# Design review of a minibinder against a DUF4376 domain-containing protein

The target was a DUF4376 domain-containing protein.

Target sequence: MKRVEGTSGIRLIECVSPARNRWRIRWDVQEREDGSASYMEEGFIGKPGPDTIKSVITGWYNDQTDREILSGFVYEDMPVWLSSENQFNYKAAYDLAVQTGGATLPVTFKFGTDEESRYRTFENLEELTDFYTKAMRHIQDTLAEGWRKKDAFDPEDYRVE

Starting binder sequence: MSSSSPASDARLRRFVSGIIEYFARFFRDLPTDDSRAFMRLMRKIARSPRISRADRRRLIIATRRVMDVYEEDLNDNQFAILRALIELAAQ

Predicted starting complex, target first:
């Protein structure tokens, strides 16, 4: 599957070659005022069934959610990677700072990209709380958006008559 | 710049006019939403005294879509014609 540039009003499911039994499905359609659009597209040999279509589209939204959690959080103009390992380490540092009344501070984390990284030292609990709370909000908001998009999937939009 | 030269427009229109019926017949037997969009733009360009930059960009997009959707149905000569169309549209 890939995102393509095309024309507004494209069908969400289409047989594009009857002789070869080639079918395409499309989702996440973003139409523009000039009559162009971008959308995701996946090809099949044979007409895909409703369960296959749902699995492809919801799996793609899950992948987008995972990517946005991992690499979409920006703190103080620096990208912050929220891998499972980093989430655990940030939570542990936050919980320990709370439990000790800040005795484990300062703590330093490395932020940014492979090309440009910066160390951030959190000097007090207020600074660390600001970081951790914003990271958790990003995760929750990203999950909620992913759920909303998956819940909006309607198999009737992919019924060929 | 929002427009090309009149000479560039004339070259593109002449090329389109020379191939439009050939592709109309090809797509008649194998229509898709992408070939319909492509043929609409081809007809518009063939009839236009001036060709906007926006229509040139839309033609490039539509031509690339047809090359992708019909990859298994187009022969090497048809691909070469469509690549030349993209080059002329980009001038």
């Amino acid at each position: 599957m890939k995102r393509v540039e095309g024309t507004s009003g494209i069908r969400l499911i289409e047989c594009v070659s009857p002789a070869r039994n080639r079918w395409r499905i499309r989702w996440d359609v973003q139409e523009r005022e000039d009559g162009s659009a971008s959308y995701m597209e996946e090809g099949f040999i044979g007409k895909p069934g409703p369960d296959t279509i749902k699995s492809v589209i919801t799996g793609w939204y899950n992948d987008q959610t995972d990517r946005e959690i991992l690499s979409g959080f920006v703190y103080e103009d620096m990208p912050v990677w929220l891998s499972s390992e980093n989430q655990f380490n940030y939570k542990a540092a936050y919980d320990l700072a709370v439990q000790t009344g800040g005795a484990t501070l300062p703590v330093t984390f490395k932020f940014g990209t492979d090309e440009e990284s910066r160390y951030r030292t959190f000097e007090n609990l207020e600074e660390l709380t600001d970081f951790y709370t914003k990271a958790m909000r990003h995760i929750q908001d990203t999950l909620a958006e992913g759920w909303r998009k998956k819940d909006a999937f309607d198999p009737e939009d992919y019924r060929v008559e | 710049m929002s427009s090309s030269s009149p000479a560039s427009d004339a070259r593109l229109r002449r090329f389109v006019s020379g191939i439009i019926e050939y592709f109309a017949r090809f797509f008649r037997d194998l229509p898709t939403d992408d070939s319909r969009a492509f043929m609409r733009l081809m007809r518009k360009i063939a009839r236009s005294p001036r060709i906007s930059r926006a229509d040139r960009r839309r033609l490039i997009i539509a031509t690339r879509r047809v090359m992708d959707v019909y990859e298994e149905d187009l022969n090497d000569n048809q691909f070469a014609i469509l690549r030349a169309l993209i080059e002329l549209a980009a001038q």

All structures and effects on binding described here were computed predictions, not measurements.

## Trial 1: R65F

The starting design served as the first template. R65F replaced a helix 3 arginine that lay against target V4, E5 and G6 and formed a salt bridge with target E41, close to the target's positive R24 and R26. The substitution was predicted to be severely damaging. No reliable pose emerged, perhaps because phenylalanine could not pair with E41.

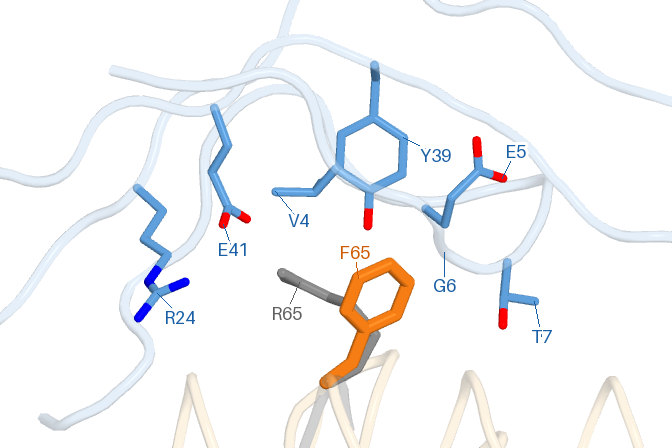
R65F beside target V4, E5, G6, R24 and E41, with the old side chain gray, the new one orange and target residues blue. Throughout, dashed lines are the polar contacts of just the one model drawn; only those that persist from model to model count as bonds in the text.

## Trial 2: V69M

V69M lengthened a helix 3 side chain that rested on target V16. Methionine was predicted to be highly damaging, and the binder could not be placed with confidence. The site may have had room only for a short residue.

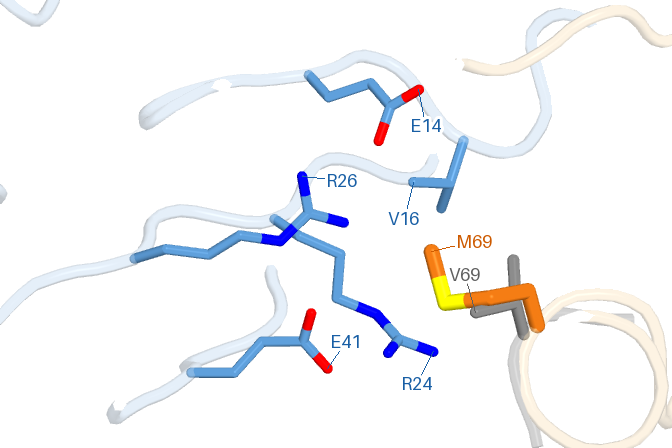
V69M with target V16, R24 and R26.

## Trial 3: D68S and E72R

D68S and E72R replaced two helix 3 acids. Binder D68 paired with target R24 near target E41, while binder E72 paired with target R22 and met target R20 through packing and a backbone hydrogen bond. Together they were predicted to be very damaging. The pose became uncertain, plausibly because removing one negative charge and reversing another suited these arginines poorly.

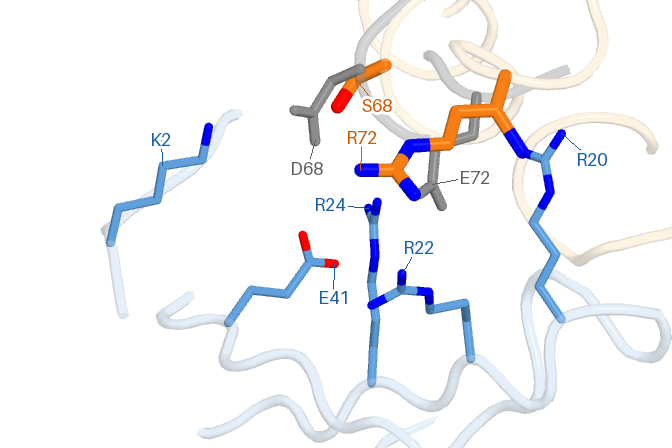
D68S and E72R with target K2, R20, R22, R24 and E41.

## Trial 4: R57Y

In helix 3, R57Y replaced the salt-bridge partner of target D34. The prediction was strongly damaging, with no dependable arrangement of the chains. Tyrosine could offer a hydrogen bond, but the aspartate probably needed a positive charge.

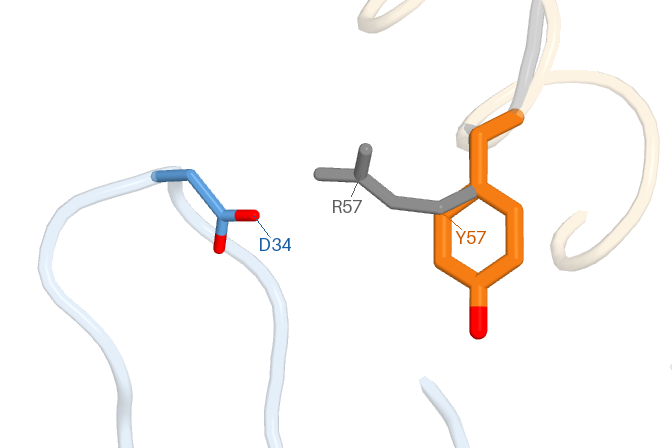
R57Y beside target D34.

## Trial 5: D68N

D68N turned the helix 3 acid paired with target R24 into a similarly sized amide. This was predicted to be severely damaging, and no convincing complex resulted. Because the shape changed so little, the lost charge was the likely cause.

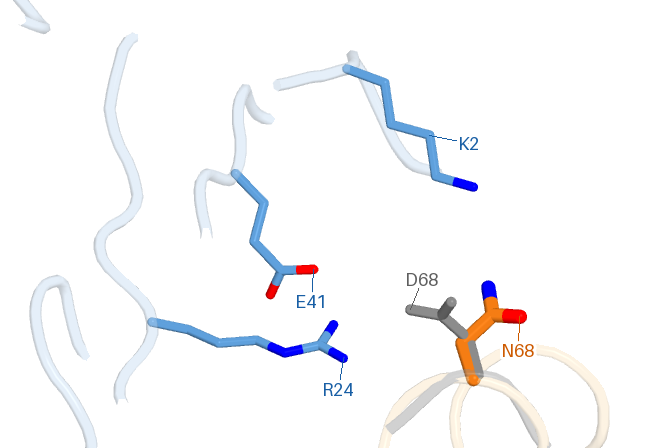
D68N with target K2, R24 and E41.

## Trial 6: A37L and R57K

A37L enlarged a helix 2 residue touching target T7, and R57K shortened the helix 3 partner of target D34. The pair was predicted to be highly damaging and left the pose unresolved. Leucine may have crowded T7, or lysine may have lacked arginine's reach; the trial could not separate the two.

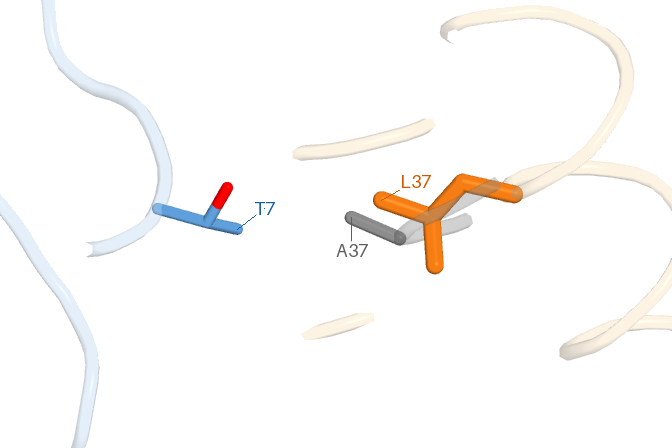
A37L beside target T7.

## Trial 7: I61F and D68L

I61F placed a ring where helix 3 touched target E5, while D68L removed the acid facing target R24. The combination was predicted to be very damaging, with no trustworthy pose. Given D68N, charge loss could have sufficed, so phenylalanine's own effect remained unknown.

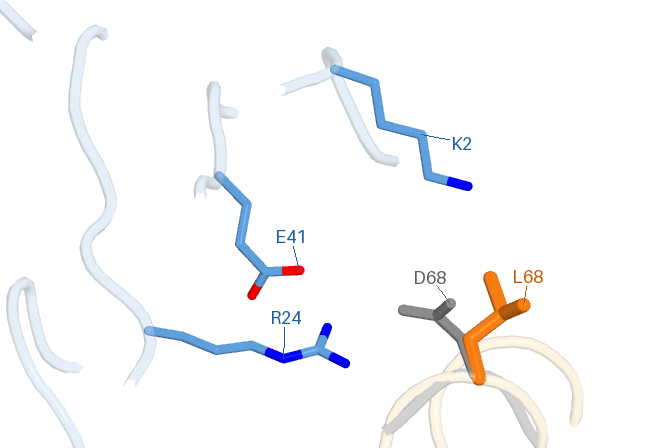
D68L with target K2, R24 and E41.

## Trial 8: R57V

R57V put a short, branched side chain in place of the helix 3 arginine paired with target D34. Valine was predicted to be strongly damaging, and the binder's placement was uncertain. A large and a small neutral residue had now fared alike, pointing to the missing salt bridge.

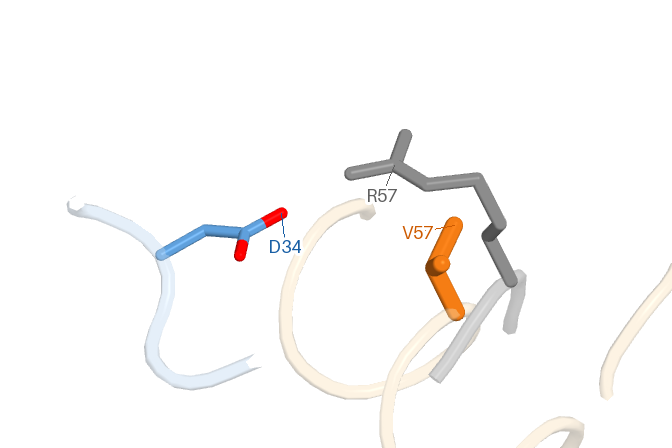
R57V beside target D34.

## Trial 9: I45V and A62L

I45V in helix 2 and A62L in helix 3 changed residues with no consistent target contact. They were predicted to be advantageous, and both entered the template. Binder V45 still made no lasting contact, and L62 only grazed target T7. Packing within the binder may have changed, but the contacts did not explain the gain or assign it to either substitution.

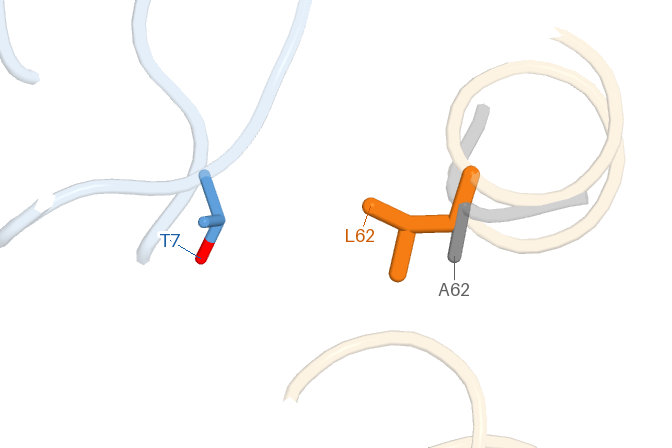
A62L beside target T7.

## Trial 10: D9T

D9T removed a helix 1 charge that had no regular partner on the target. Predicted to be advantageous, it was carried forward. Threonine found no regular partner either, so the interface offered no explanation.

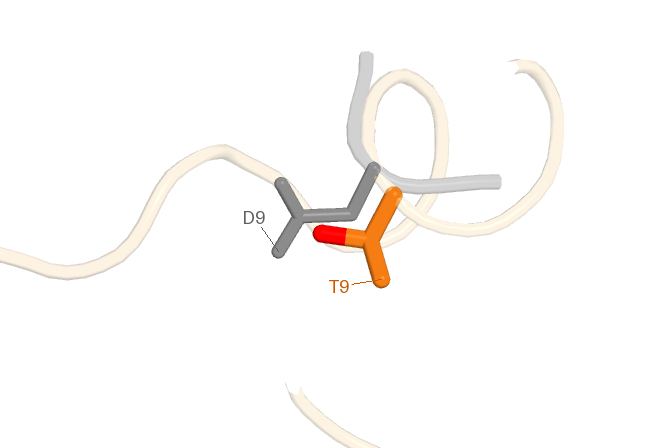
D9T, with no target residue near enough to be drawn.

## Trial 11: D34Y

D34Y replaced a binder helix 2 acid that paired with target R26 and sat near the target's acidic E14 and E41. It was predicted to be severely damaging. Tyrosine hydrogen-bonded to target E14 and R26 and lay against target E14 and V16, but the pose shifted. Although binder R57 gained a salt bridge with target E5, binder T32 left target V16, and binder D33 lost its contact with target I10 and its hydrogen bond to the target R11 backbone. Accommodating the ring apparently cost more than its contacts returned.

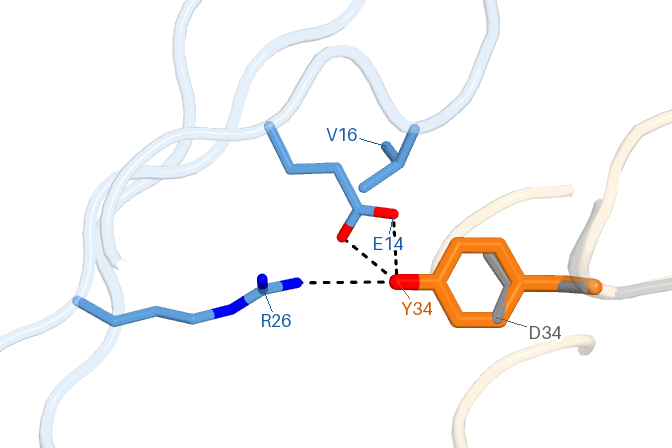
Binder D34Y with target E14, V16 and R26.

## Trial 12: D68E

D68E extended the helix 3 acid, which in this template paired with target K2 and R24 and made a backbone hydrogen bond to R24. It was predicted to be tolerated, with essentially no change, and the template kept aspartate. Of those bonds, glutamate retained only the R24 salt bridge. Set against D68N, this suggested that charge mattered more than exact length.

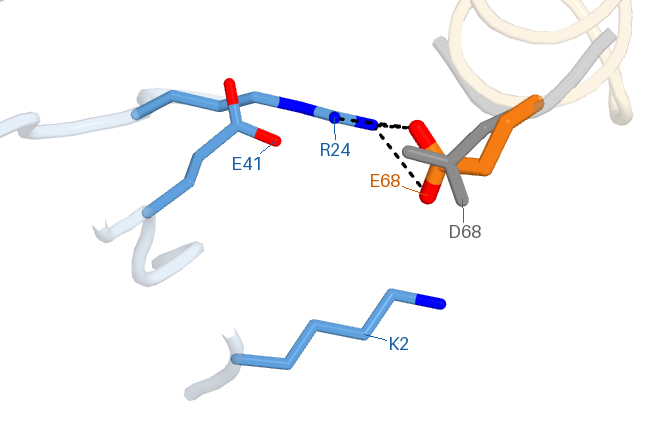
D68E with target K2, R24 and E41.

## Trial 13: I61T

I61T introduced a smaller, polar residue where helix 3 covered target E5 and G6. The predicted effect was highly damaging. Threonine still touched E5 but no longer reached G6, suggesting that isoleucine's nonpolar bulk was needed over the glycine.

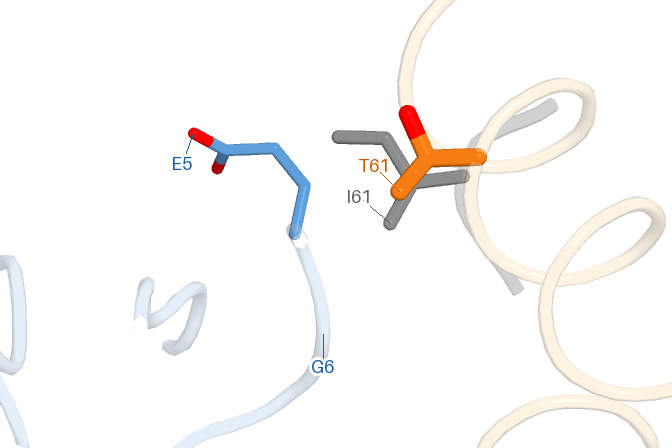
I61T with target E5 and G6.

## Trial 14: I61L and E72I

I61L moved the branch point of the side chain over target E5 and G6, while E72I removed the helix 3 acid engaging target R20 and R22. This variant was predicted to be very damaging and gave no reliable pose. Losing the R22 salt bridge was a plausible cause, though leucine's shape could have contributed.

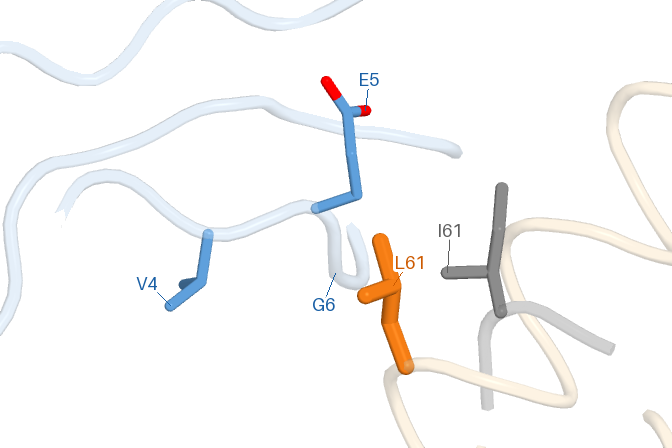
I61L with target V4, E5 and G6.

## Trial 15: L30M and V69E

L30M altered a loop residue that brushed target P18, and V69E put an acid at helix 3's contact with target V16. Jointly they were predicted to be strongly damaging, leaving the complex poorly defined. Glutamate, like methionine earlier, may have been too long for position 69, although L30M was not tested alone.

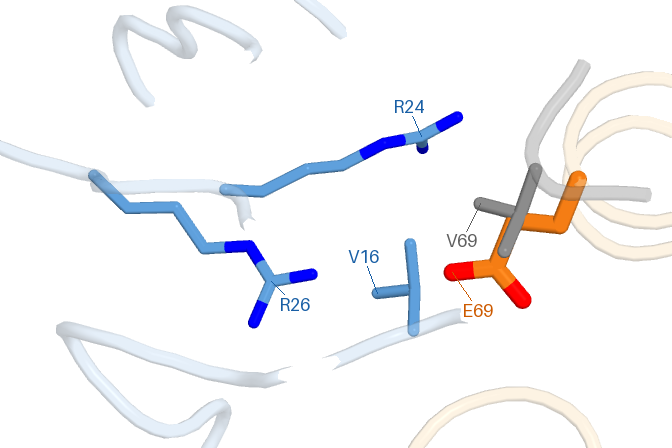
V69E with target V16, R24 and R26.

## Trial 16: R58M and V69T

On helix 3, R58M replaced an arginine in marginal contact with target D34, and V69T replaced the valine against target V16. The two were predicted to be advantageous and joined the template. Binder M58 settled against target G35 and S36. Binder T69 kept the V16 contact while adding packing and a hydrogen bond with target R24. Meanwhile, binder D34 lost both its salt bridge with target R26 and its proximity to the like-charged target E14. Methionine's flexible nonpolar chain, threonine's hydroxyl on a valine-sized frame, or both could have supplied the gain.

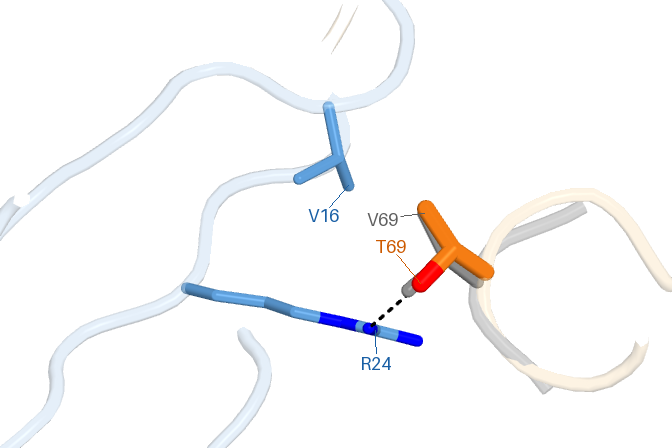
V69T with target V16 and R24.

## Trial 17: R65F

R65F was applied to the updated template, where the arginine still spanned target V4, E5 and G6 and paired with target E41. It was again predicted to be severely damaging, without a dependable pose. The intervening substitutions had apparently not relieved the need for this arginine.

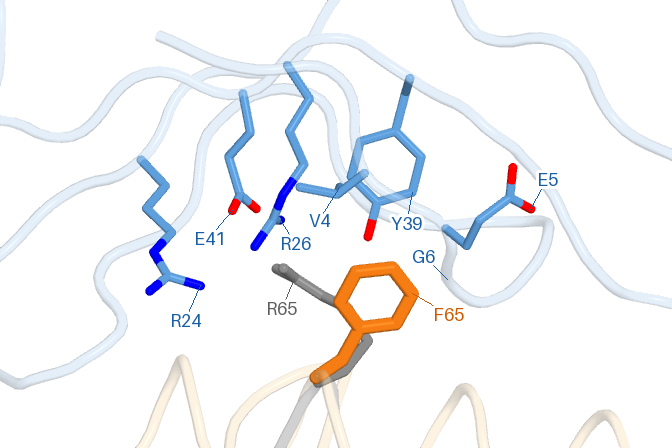
R65F with target V4, E5, G6, R24, R26 and E41.

## Trial 18: D33R and R65L

D33R reversed the charge of a helix 2 residue nestled against target I10, R11 and E14, with a salt bridge to R11 and backbone-mediated hydrogen bonds to R11 and E14. R65L removed the helix 3 partner of target E41. The pair was predicted to be highly damaging. The binder adopted a different pose, with its R33 pairing with target E68 and touching target S71, and its L65 against target R67. Disrupting two anchors probably disfavored the original site, though their separate effects were unknown.

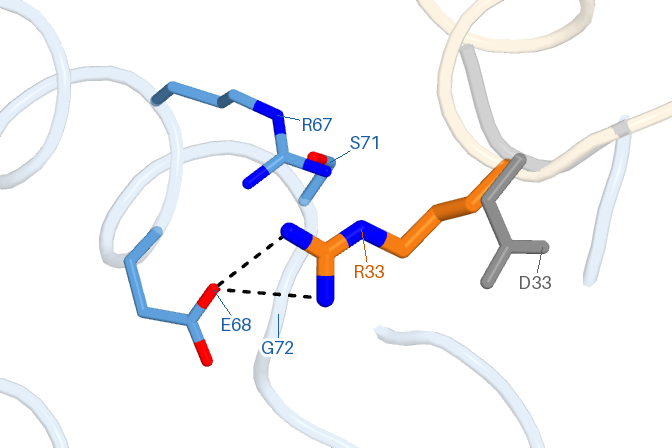
D33R with target R67, E68, S71 and G72.

## The best design and what the target favored

The best design came from trial 16 and carried D9T, I45V, R58M, A62L and V69T. Together these were predicted to be strongly advantageous over the start, with a confidently modelled interface.

Final binder sequence: MSSSSPASTARLRRFVSGIIEYFARFFRDLPTDDSRAFMRLMRKVARSPRISRADRRMLIILTRRVMDTYEEDLNDNQFAILRALIELAAQ

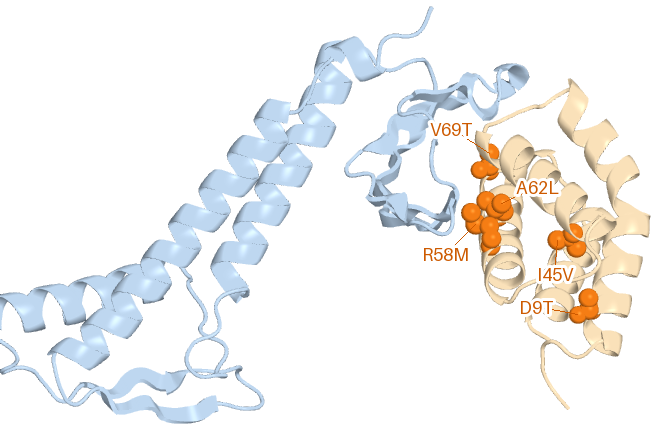
The whole final complex, with the target pale blue, the binder pale orange and side chains differing from the start as orange spheres.

The predictions favored a helix 3 that matched the target's charges: arginine at 65 for target E41, either acid at 68 for target R24, and retained acids at 72 and 73 for target R20 and R22, although 73 was never varied. Arginine was also preferred at 57, though its salt bridge with target D34 was absent from the final model.

Among those charges, the favored packing came from isoleucine at 61 over target E5 and G6, and from a short, branched residue at 69 against target V16. Threonine there was advantageous in combination with methionine at 58. On helix 2, the best design kept D33 against target I10, R11 and E14, with the preceding loop's T32 on target V16 and a small A37 on target T7.

The predictions argued against neutral replacements at binder positions 57, 65 and 68, a smaller polar residue at 61, long side chains at 69, and a bulky ring at 34 that added contacts while displacing those of its neighbors.